This site on a Chryseobacterium transposase asks a binder to cover hydrophobic side chains while satisfying the charges interspersed among them. Its helices present leucine, isoleucine and tyrosine alongside glutamate, lysine and arginine, and a short connecting loop offers backbone groups for hydrogen bonding.

The target sequence: MNIKNIHIGNMIRCKVEEHQISIERISRFLNRTDDEIEMMYQAKSIDTDVLLKWCKLLKFDFFRFYTGHLILYAPQARIDNTTGKNGNTMVFRKSIYTQEVKDFILEKIERGTMTASEVVDRYKIPKTTLYKWLKKI

The starting antibody Fv: VH: QVQLQESGPGLVKPSQTLSLTCSFSGFSEPLSKIKLGWIRQPSGKGLEWLAYIRLDGEKFYNPSLKSRLTISKDTSKNQVSLKITSVTAADTAVYFCARVRRGTLPYWGQGTLVTVSS VL: DIQMTQSTSSLSASVGDRVTITCRASQRVGIEVAWYQQKPGKAVKLLIYYVELLYSGVPSRFSGSGSGTDYTLTISSLQQEDFATYFCQQHYYNRTTFGQGTKLEIK

Backbone model:
Amino acid sequence: MNIKNIHIGNMIRCKVEEHQISIERISRFLNRTDDEIEMMYQAKSIDTDVLLKWCKLLKFDFFRFYTGHLILYAPQARIDNTTGKNGNTMVFRKSIYTQEVKDFILEKIERGTMTASEVVDRYKIPKTTLYKWLKKI
Amino acid sequence: QVQLQESGPGLVKPSQTLSLTCSFSGFSEPLSKIKLGWIRQPSGKGLEWLAYIRLDGEKFYNPSLKSRLTISKDTSKNQVSLKITSVTAADTAVYFCARVRRGTLPYWGQGTLVTVSS
Amino acid sequence: DIQMTQSTSSLSASVGDRVTITCRASQRVGIEVAWYQQKPGKAVKLLIYYVELLYSGVPSRFSGSGSGTDYTLTISSLQQEDFATYFCQQHYYNRTTFGQGTKLEIK
């Protein structure tokens, strides 16, 4: 999957086919005609409120394609990993990495354009997380 | 199962061009993401990397030998080839084809011996 | 060009021994280090990659460690089938060099 060129309509169509949901059920849920739904499959972009309805219908988080892409450009800021009890310190759990993001990062290592240390530094990926990905050789 | 089979001339005269072929099969990944390489080992000596090629076309050469090396692919025949020009006795070695994955070499062929002799 | 040096060319040991083979890089190579086993008449085998990751099918008696410029391969209890020649490799930015090899011989 090309993480930089998201075709959301194609992704929705693939998921519909995977779940084998009838056009009648989709039409009722979205309150849209069959023609409107077919046009959505062709669209490279879709209103976020409509995309949310698709997520609910298919029980699949399509927004992760966009947020996964953002990890490469706006990595989540680290918050101190302290076991705070009496403070208001939030401990964020590790970021969620889609397979597409993992594949993009591992391709950099595969082509030799980045070392493992550079991947950790640029994308703010914990070393232990990167090691888990590297075990799949 | 991944299979790599080297073939070469066995004997080459000095100053000639050495041509090697690696026939490959059994990859489950898309071929465009496969990377293969050539490594050689002179008798009683260590291993020397020669070149890598990614089957999408990207090539990498050992800088100390680059002027004499040409790596190429023919994906329609499932082959990768290496040419070494102007050979001398120093090029006598066992030549290995290997799968390259993130800089490591998880699968090697059995190797083919090439002797450079008059 | 990054040189990998295995200062010991030959090492003798007995079955059951703990064996350590060392490799030194001429500059820092991070975790881009692997170890290989070569036996006469056999294909070269990957043992350890990214310093410490055990390749599939390799017995757990093999392990790796190291950082900076100094790297080691350890065999915790030597078996008869382990005598072979062992090579380290650096692959920093996909530019590979190998150590010259350490031949492990049975006493």

All structures and outcomes here come from prediction, and none was measured. Numbering is sequential along each chain. Binder residues carry the prefix VH or VL, and unprefixed residues belong to the target.

At the start, CDR-H2 forms salt bridges with Glu107 and Arg111, while CDR-H3 lies against Leu106, Ile109, Glu110 and Ile137. VL covers the region around Thr115 and the stretch from Tyr131 to Ile137. Each trial is compared with the working design, the best so far.

## Trial 1: VL Y49W

VL Y49W leaves predicted binding about the same. This framework tyrosine rests against Lys135 and Ile137 and hydrogen bonds to the Lys135 backbone. Tryptophan gives up the bond and lies on Leu134 and Lys135, while VH Arg102 picks up contacts with Glu110 and Leu134. Gains and losses appear to cancel, and the tyrosine stays.

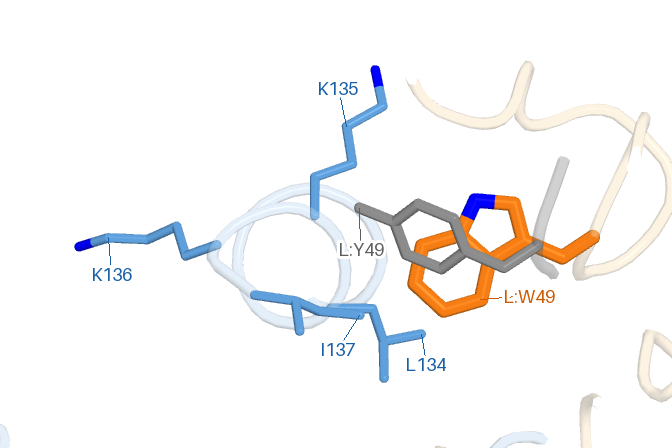
VL Y49W, with the old side chain in gray, the new one in orange, and target Leu134, Lys135, Lys136 and Ile137 in blue. In every panel, a dashed line is a polar contact in that particular model; the text follows the consensus of the predictions, so the two can differ.

## Trial 2: VL L53K

With VL L53K, the design is predicted to bind far more weakly. The leucine contacts Leu134 and Lys135, whereas the variant cannot be placed reliably on the target. Putting a positive charge into a nonpolar contact beside a target lysine is a plausible cause. Leucine is retained.

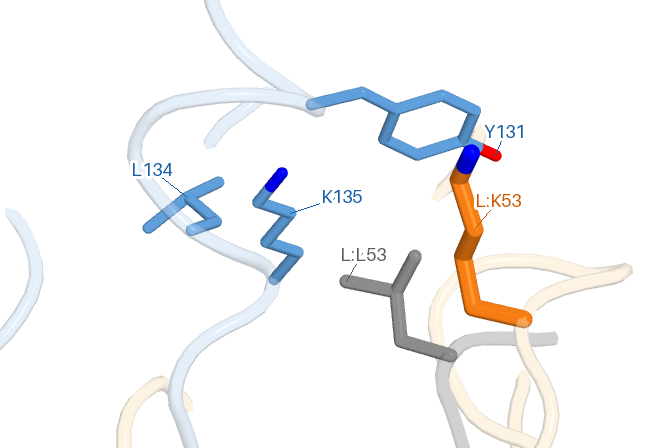
VL L53K beside target Tyr131, Leu134 and Lys135.

## Trial 3: VL Y50M

VL Y50M is inferior by the score and is set aside. The tyrosine lies against Leu134, and the methionine variant has no trustworthy binding geometry. Methionine is hydrophobic too, so the missing property may be the broad, rigid face of the ring.

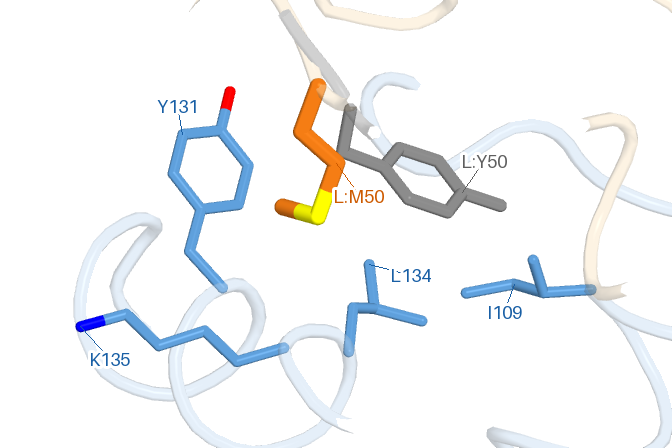
VL Y50M with target Ile109, Tyr131, Leu134 and Lys135.

## Trial 4: VH K35E

The charge reversal VH K35E is predicted to bind worse. Lysine donates a hydrogen bond to the Glu110 backbone, which glutamate cannot do, and the new carboxylate would sit near an acidic side chain. That explanation is an inference, since the variant's placement is uncertain. Lysine stays.

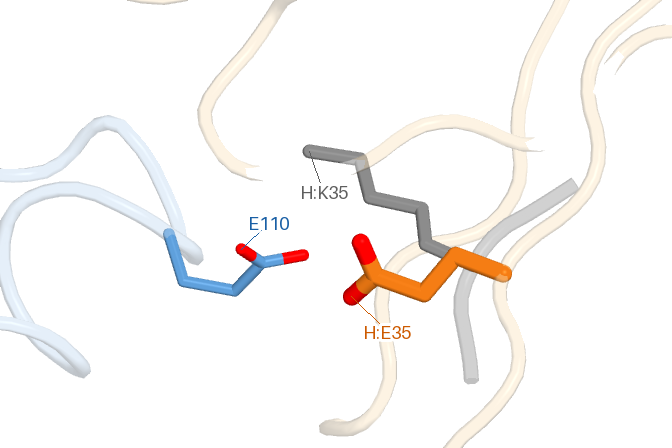
VH K35E near target Glu110, with the variant laid onto the earlier design's pose.

## Trial 5: VL E32S + VL Y49L

The pair VL E32S + VL Y49L is far inferior by the score, and neither edit is kept. VL Glu32 touches Thr115 and hydrogen bonds to the Ala116 backbone, while VL Tyr49 bonds to the Lys135 backbone. Serine may be too short for the first bond, and leucine has no hydroxyl for the second. No dependable complex emerges, and the loss cannot be assigned to either edit alone.

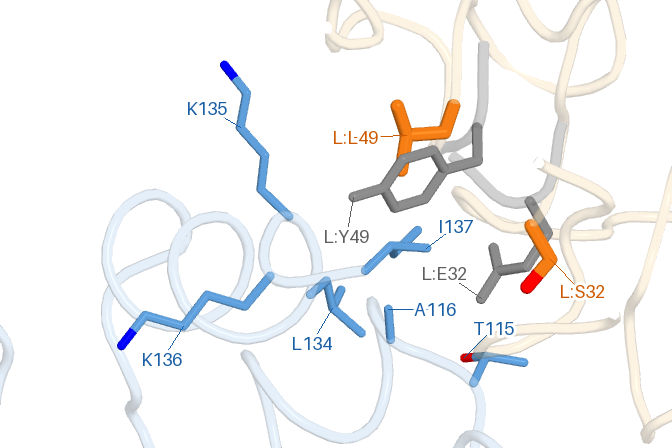
VL E32S + VL Y49L with target Thr115, Ala116 and Leu134 through Ile137.

## Trial 6: VH R102Y

VH R102Y is predicted to bind more tightly and becomes the working design. The CDR-H3 arginine lies across Leu106, Ile109 and Glu110 and bonds to the Lys136 backbone. Tyrosine loses that bond, keeps the packing and a main-chain hydrogen bond to Glu110, and also reaches Leu134 and Ile137. A ring seems to fill this hydrophobic patch better than a charged side chain does. VL Tyr50 also gains contacts with Ala116 and Tyr131, although VL Tyr49 lets go of Lys135.

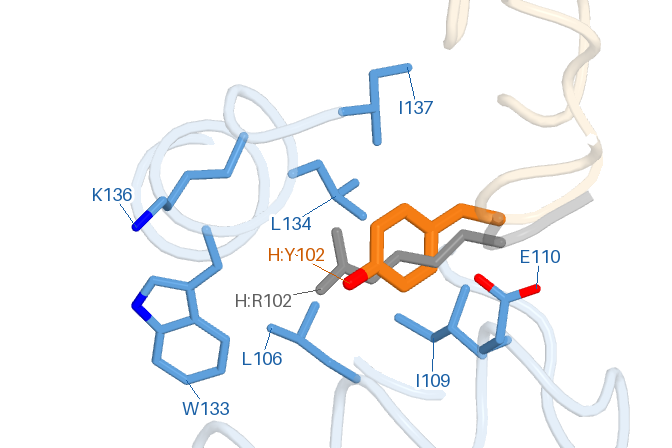
VH R102Y among target Leu106, Ile109, Glu110, Leu134 and Ile137.

## Trial 7: VL Y50V

Predicted binding is far worse with VL Y50V. The tyrosine now spans Ala116, Tyr131 and Leu134, and its backbone hydrogen bonds to Tyr131. The valine variant finds no reliable position on the target. Taken with the methionine result, this suggests that the site needs the reach and flat surface of the ring, which is retained.

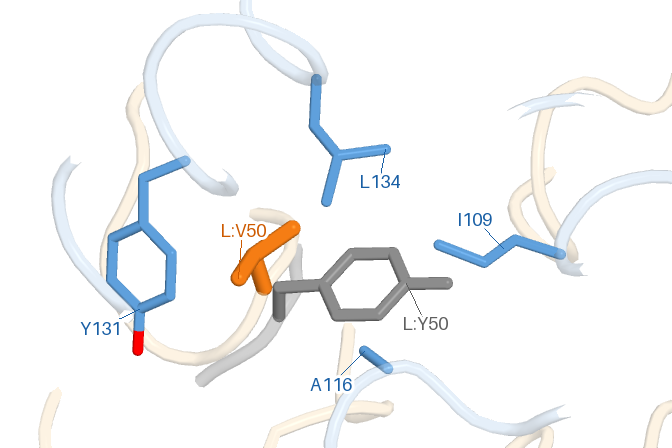
VL Y50V with target Ile109, Ala116, Tyr131 and Leu134.

## Trial 8: VH T104V

VH T104V is superior by the score and is carried forward. Threonine only grazes Ile137, whereas valine settles against it. Exchanging a hydroxyl for a methyl changes the shape very little, so the gain probably reflects a more nonpolar partner for the isoleucine. Elsewhere, VH Arg101 gains a hydrogen bond to the Lys136 backbone and VL Tyr93 reaches Met114.

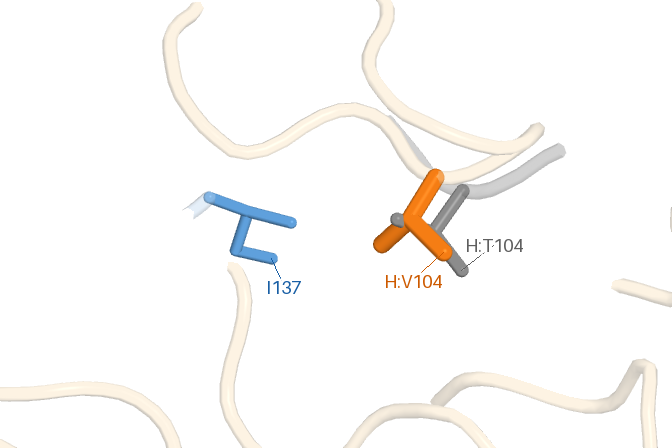
VH T104V next to target Ile137.

## Trial 9: VL L53V

The VL L53V variant is predicted to bind more weakly. In the working design, the leucine rests on Tyr131 and Lys135, while valine holds no consistent contact with the target. Being one carbon shorter, it may lack the reach to pack well here. Leucine stays.

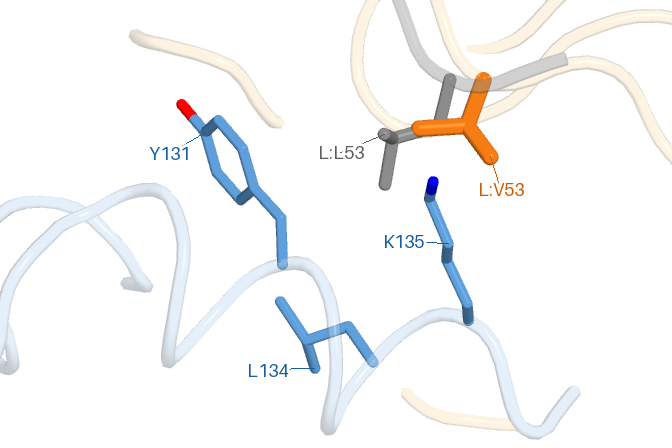
VL L53V with target Tyr131, Leu134 and Lys135.

## Trial 10: VL Y55I

By the score, VL Y55I is about level with the working design, which stands. Tyrosine leans on Ile137, and isoleucine scarcely reaches it. VH Pro106 comes into contact with Ile137 as VH Tyr102 loses it. Several binder residues share this target side chain, which may make one contact dispensable.

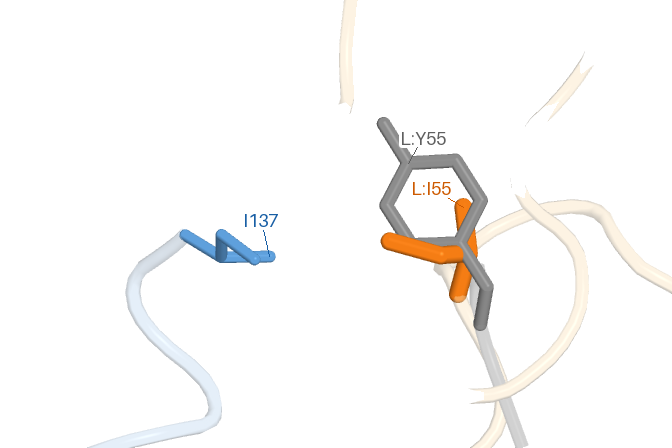
VL Y55I beside target Ile137.

## Trial 11: VH D56W

VH D56W makes little difference to predicted binding and is not adopted. The aspartate forms a salt bridge with Arg111 but also sits near the negative charge of Glu107. Tryptophan makes no lasting target contact. Removing an attraction and a repulsion together may balance out, particularly as VH Glu58 still pairs with Arg111.

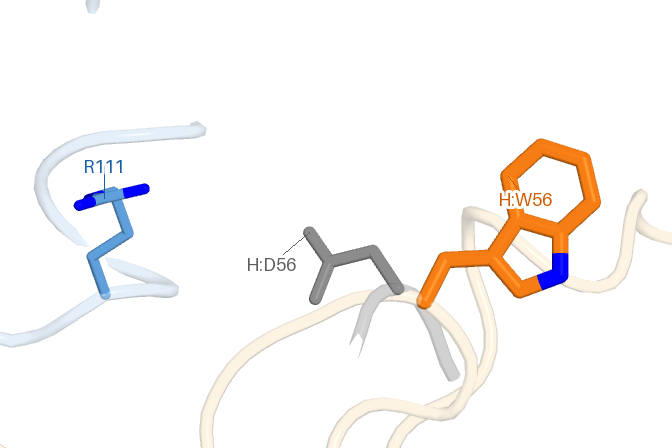
VH D56W near target Arg111.

## Trial 12: VL L53V + VL Y55F

Combining VL L53V + VL Y55F gives a design predicted to bind worse, so both are dropped. Here valine does touch Tyr131 and Lys135, and phenylalanine keeps the contact with Ile137, so these contacts do not explain the result. The valine is the likelier cause given its effect alone, but the phenylalanine is not tested separately.

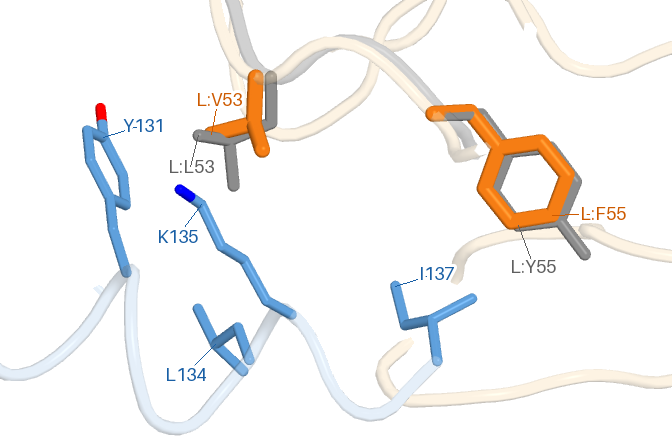
VL L53V + VL Y55F with target Tyr131, Leu134, Lys135 and Ile137.

## Trial 13: VH R54K

VH R54K is predicted to bind about as well as the working design. Lysine reproduces the arginine's salt bridge with Glu107 and its packing against the similarly charged Arg111. Either long, positive side chain appears to serve, and arginine remains.

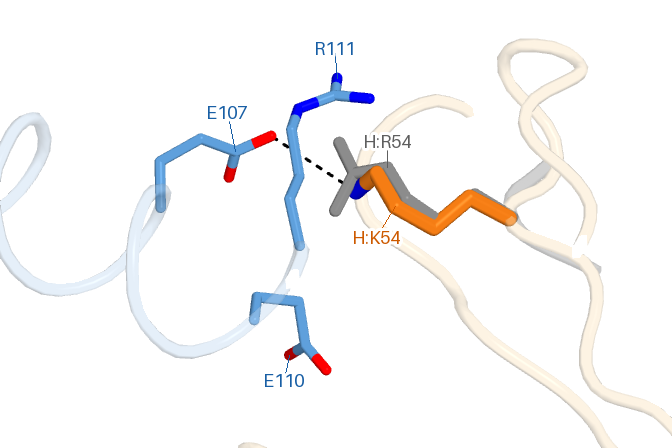
VH R54K with target Glu107, Glu110 and Arg111.

## Trial 14: VL Y93F

VL Y93F is far inferior by the score. The tyrosine lies along Thr113, Met114, Thr115 and Glu118 and hydrogen bonds to Glu118. Without the hydroxyl, the bond is gone and the ring touches only Thr115 and Glu118. Hydrogen bonds to Glu110, Tyr131 and Lys136 are lost elsewhere, while CDR-L1 gains contacts with Ser117. The hydroxyl may therefore help position the whole Fv, and tyrosine is kept.

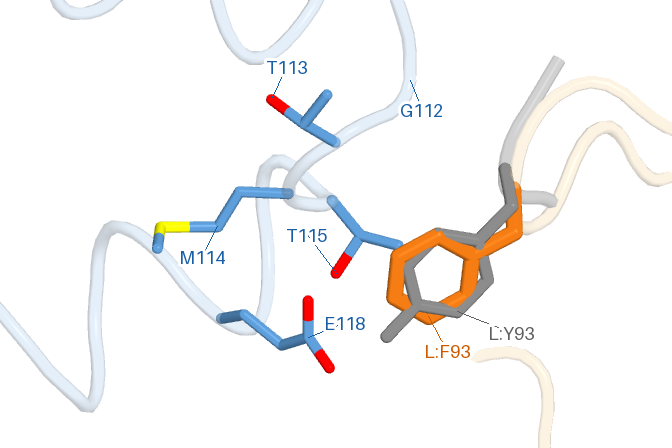
VL Y93F against target Gly112 through Thr115 and Glu118.

## Trial 15: VH F60Y + VL I31L

With VH F60Y + VL I31L, the design is predicted to bind better, and both edits are kept. VH Phe60 rests against Arg111, whereas tyrosine hydrogen bonds to that residue's backbone. VL Leu31 preserves the isoleucine's contacts with Ala116 and Tyr131 and adds Lys127. These gains seem to outweigh losses that include the hydrogen bond from VL Glu52 to Tyr131, though neither edit can be credited alone.

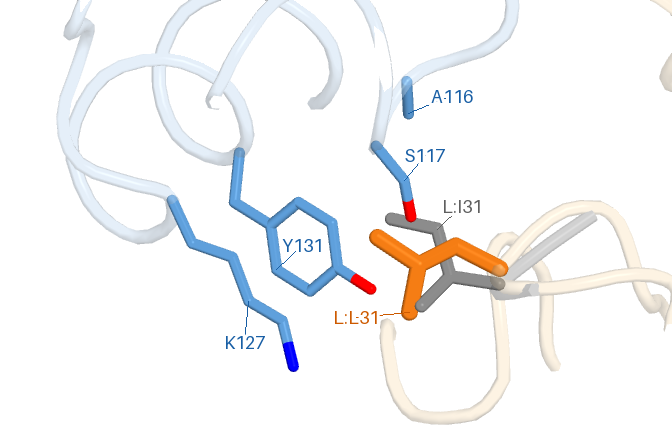
VL I31L with target Ala116, Ser117, Lys127 and Tyr131.

## The resulting design

The best design of the series carries VH F60Y + VH R102Y + VH T104V + VL I31L. It is far superior to the start by the score, and its interface is predicted with confidence.

Its sequence: VH: QVQLQESGPGLVKPSQTLSLTCSFSGFSEPLSKIKLGWIRQPSGKGLEWLAYIRLDGEKYYNPSLKSRLTISKDTSKNQVSLKITSVTAADTAVYFCARVRYGVLPYWGQGTLVTVSS VL: DIQMTQSTSSLSASVGDRVTITCRASQRVGLEVAWYQQKPGKAVKLLIYYVELLYSGVPSRFSGSGSGTDYTLTISSLQQEDFATYFCQQHYYNRTTFGQGTKLEIK

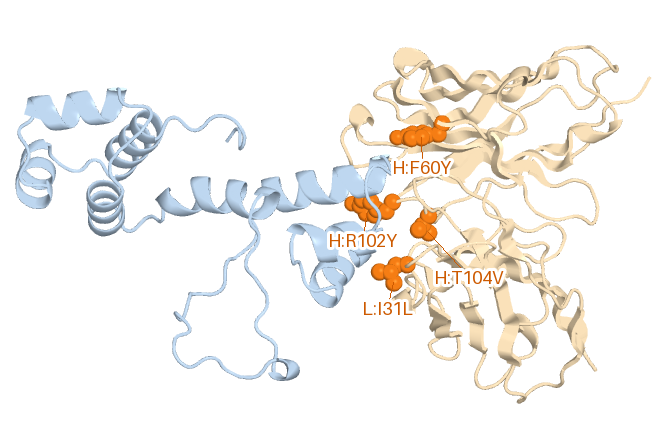
The whole final complex, with the target pale blue, the binder pale orange and the side chains that differ from the start as orange spheres.

## What this target wants

The predictions favor aromatic and aliphatic cover for the hydrophobic surface. Tyrosine suits VH 102, against Leu106, Ile109 and Leu134, and VL 50, across Ala116, Tyr131 and Leu134. Valine at VH 104 suits Ile137, and leucine at VL 53 suits Tyr131 and Lys135.

Around that packing, they favor well-placed hydrogen bond donors, chiefly the VL Tyr93 hydroxyl for Glu118 and VH Lys35 for Glu110. VH Tyr60 and VL Leu31 are favored as a pair. There is more latitude at VH 54, VH 56, VL 49 and VL 55, which tolerate lysine, tryptophan, tryptophan and isoleucine respectively.

The predictions argue against lysine or valine at VL 53, replacing the ring at VL 50 with a nonaromatic side chain, an acid at VH 35, and the combination VL E32S + VL Y49L. They also weigh heavily against removing the hydroxyl at VL 93, small as that change is.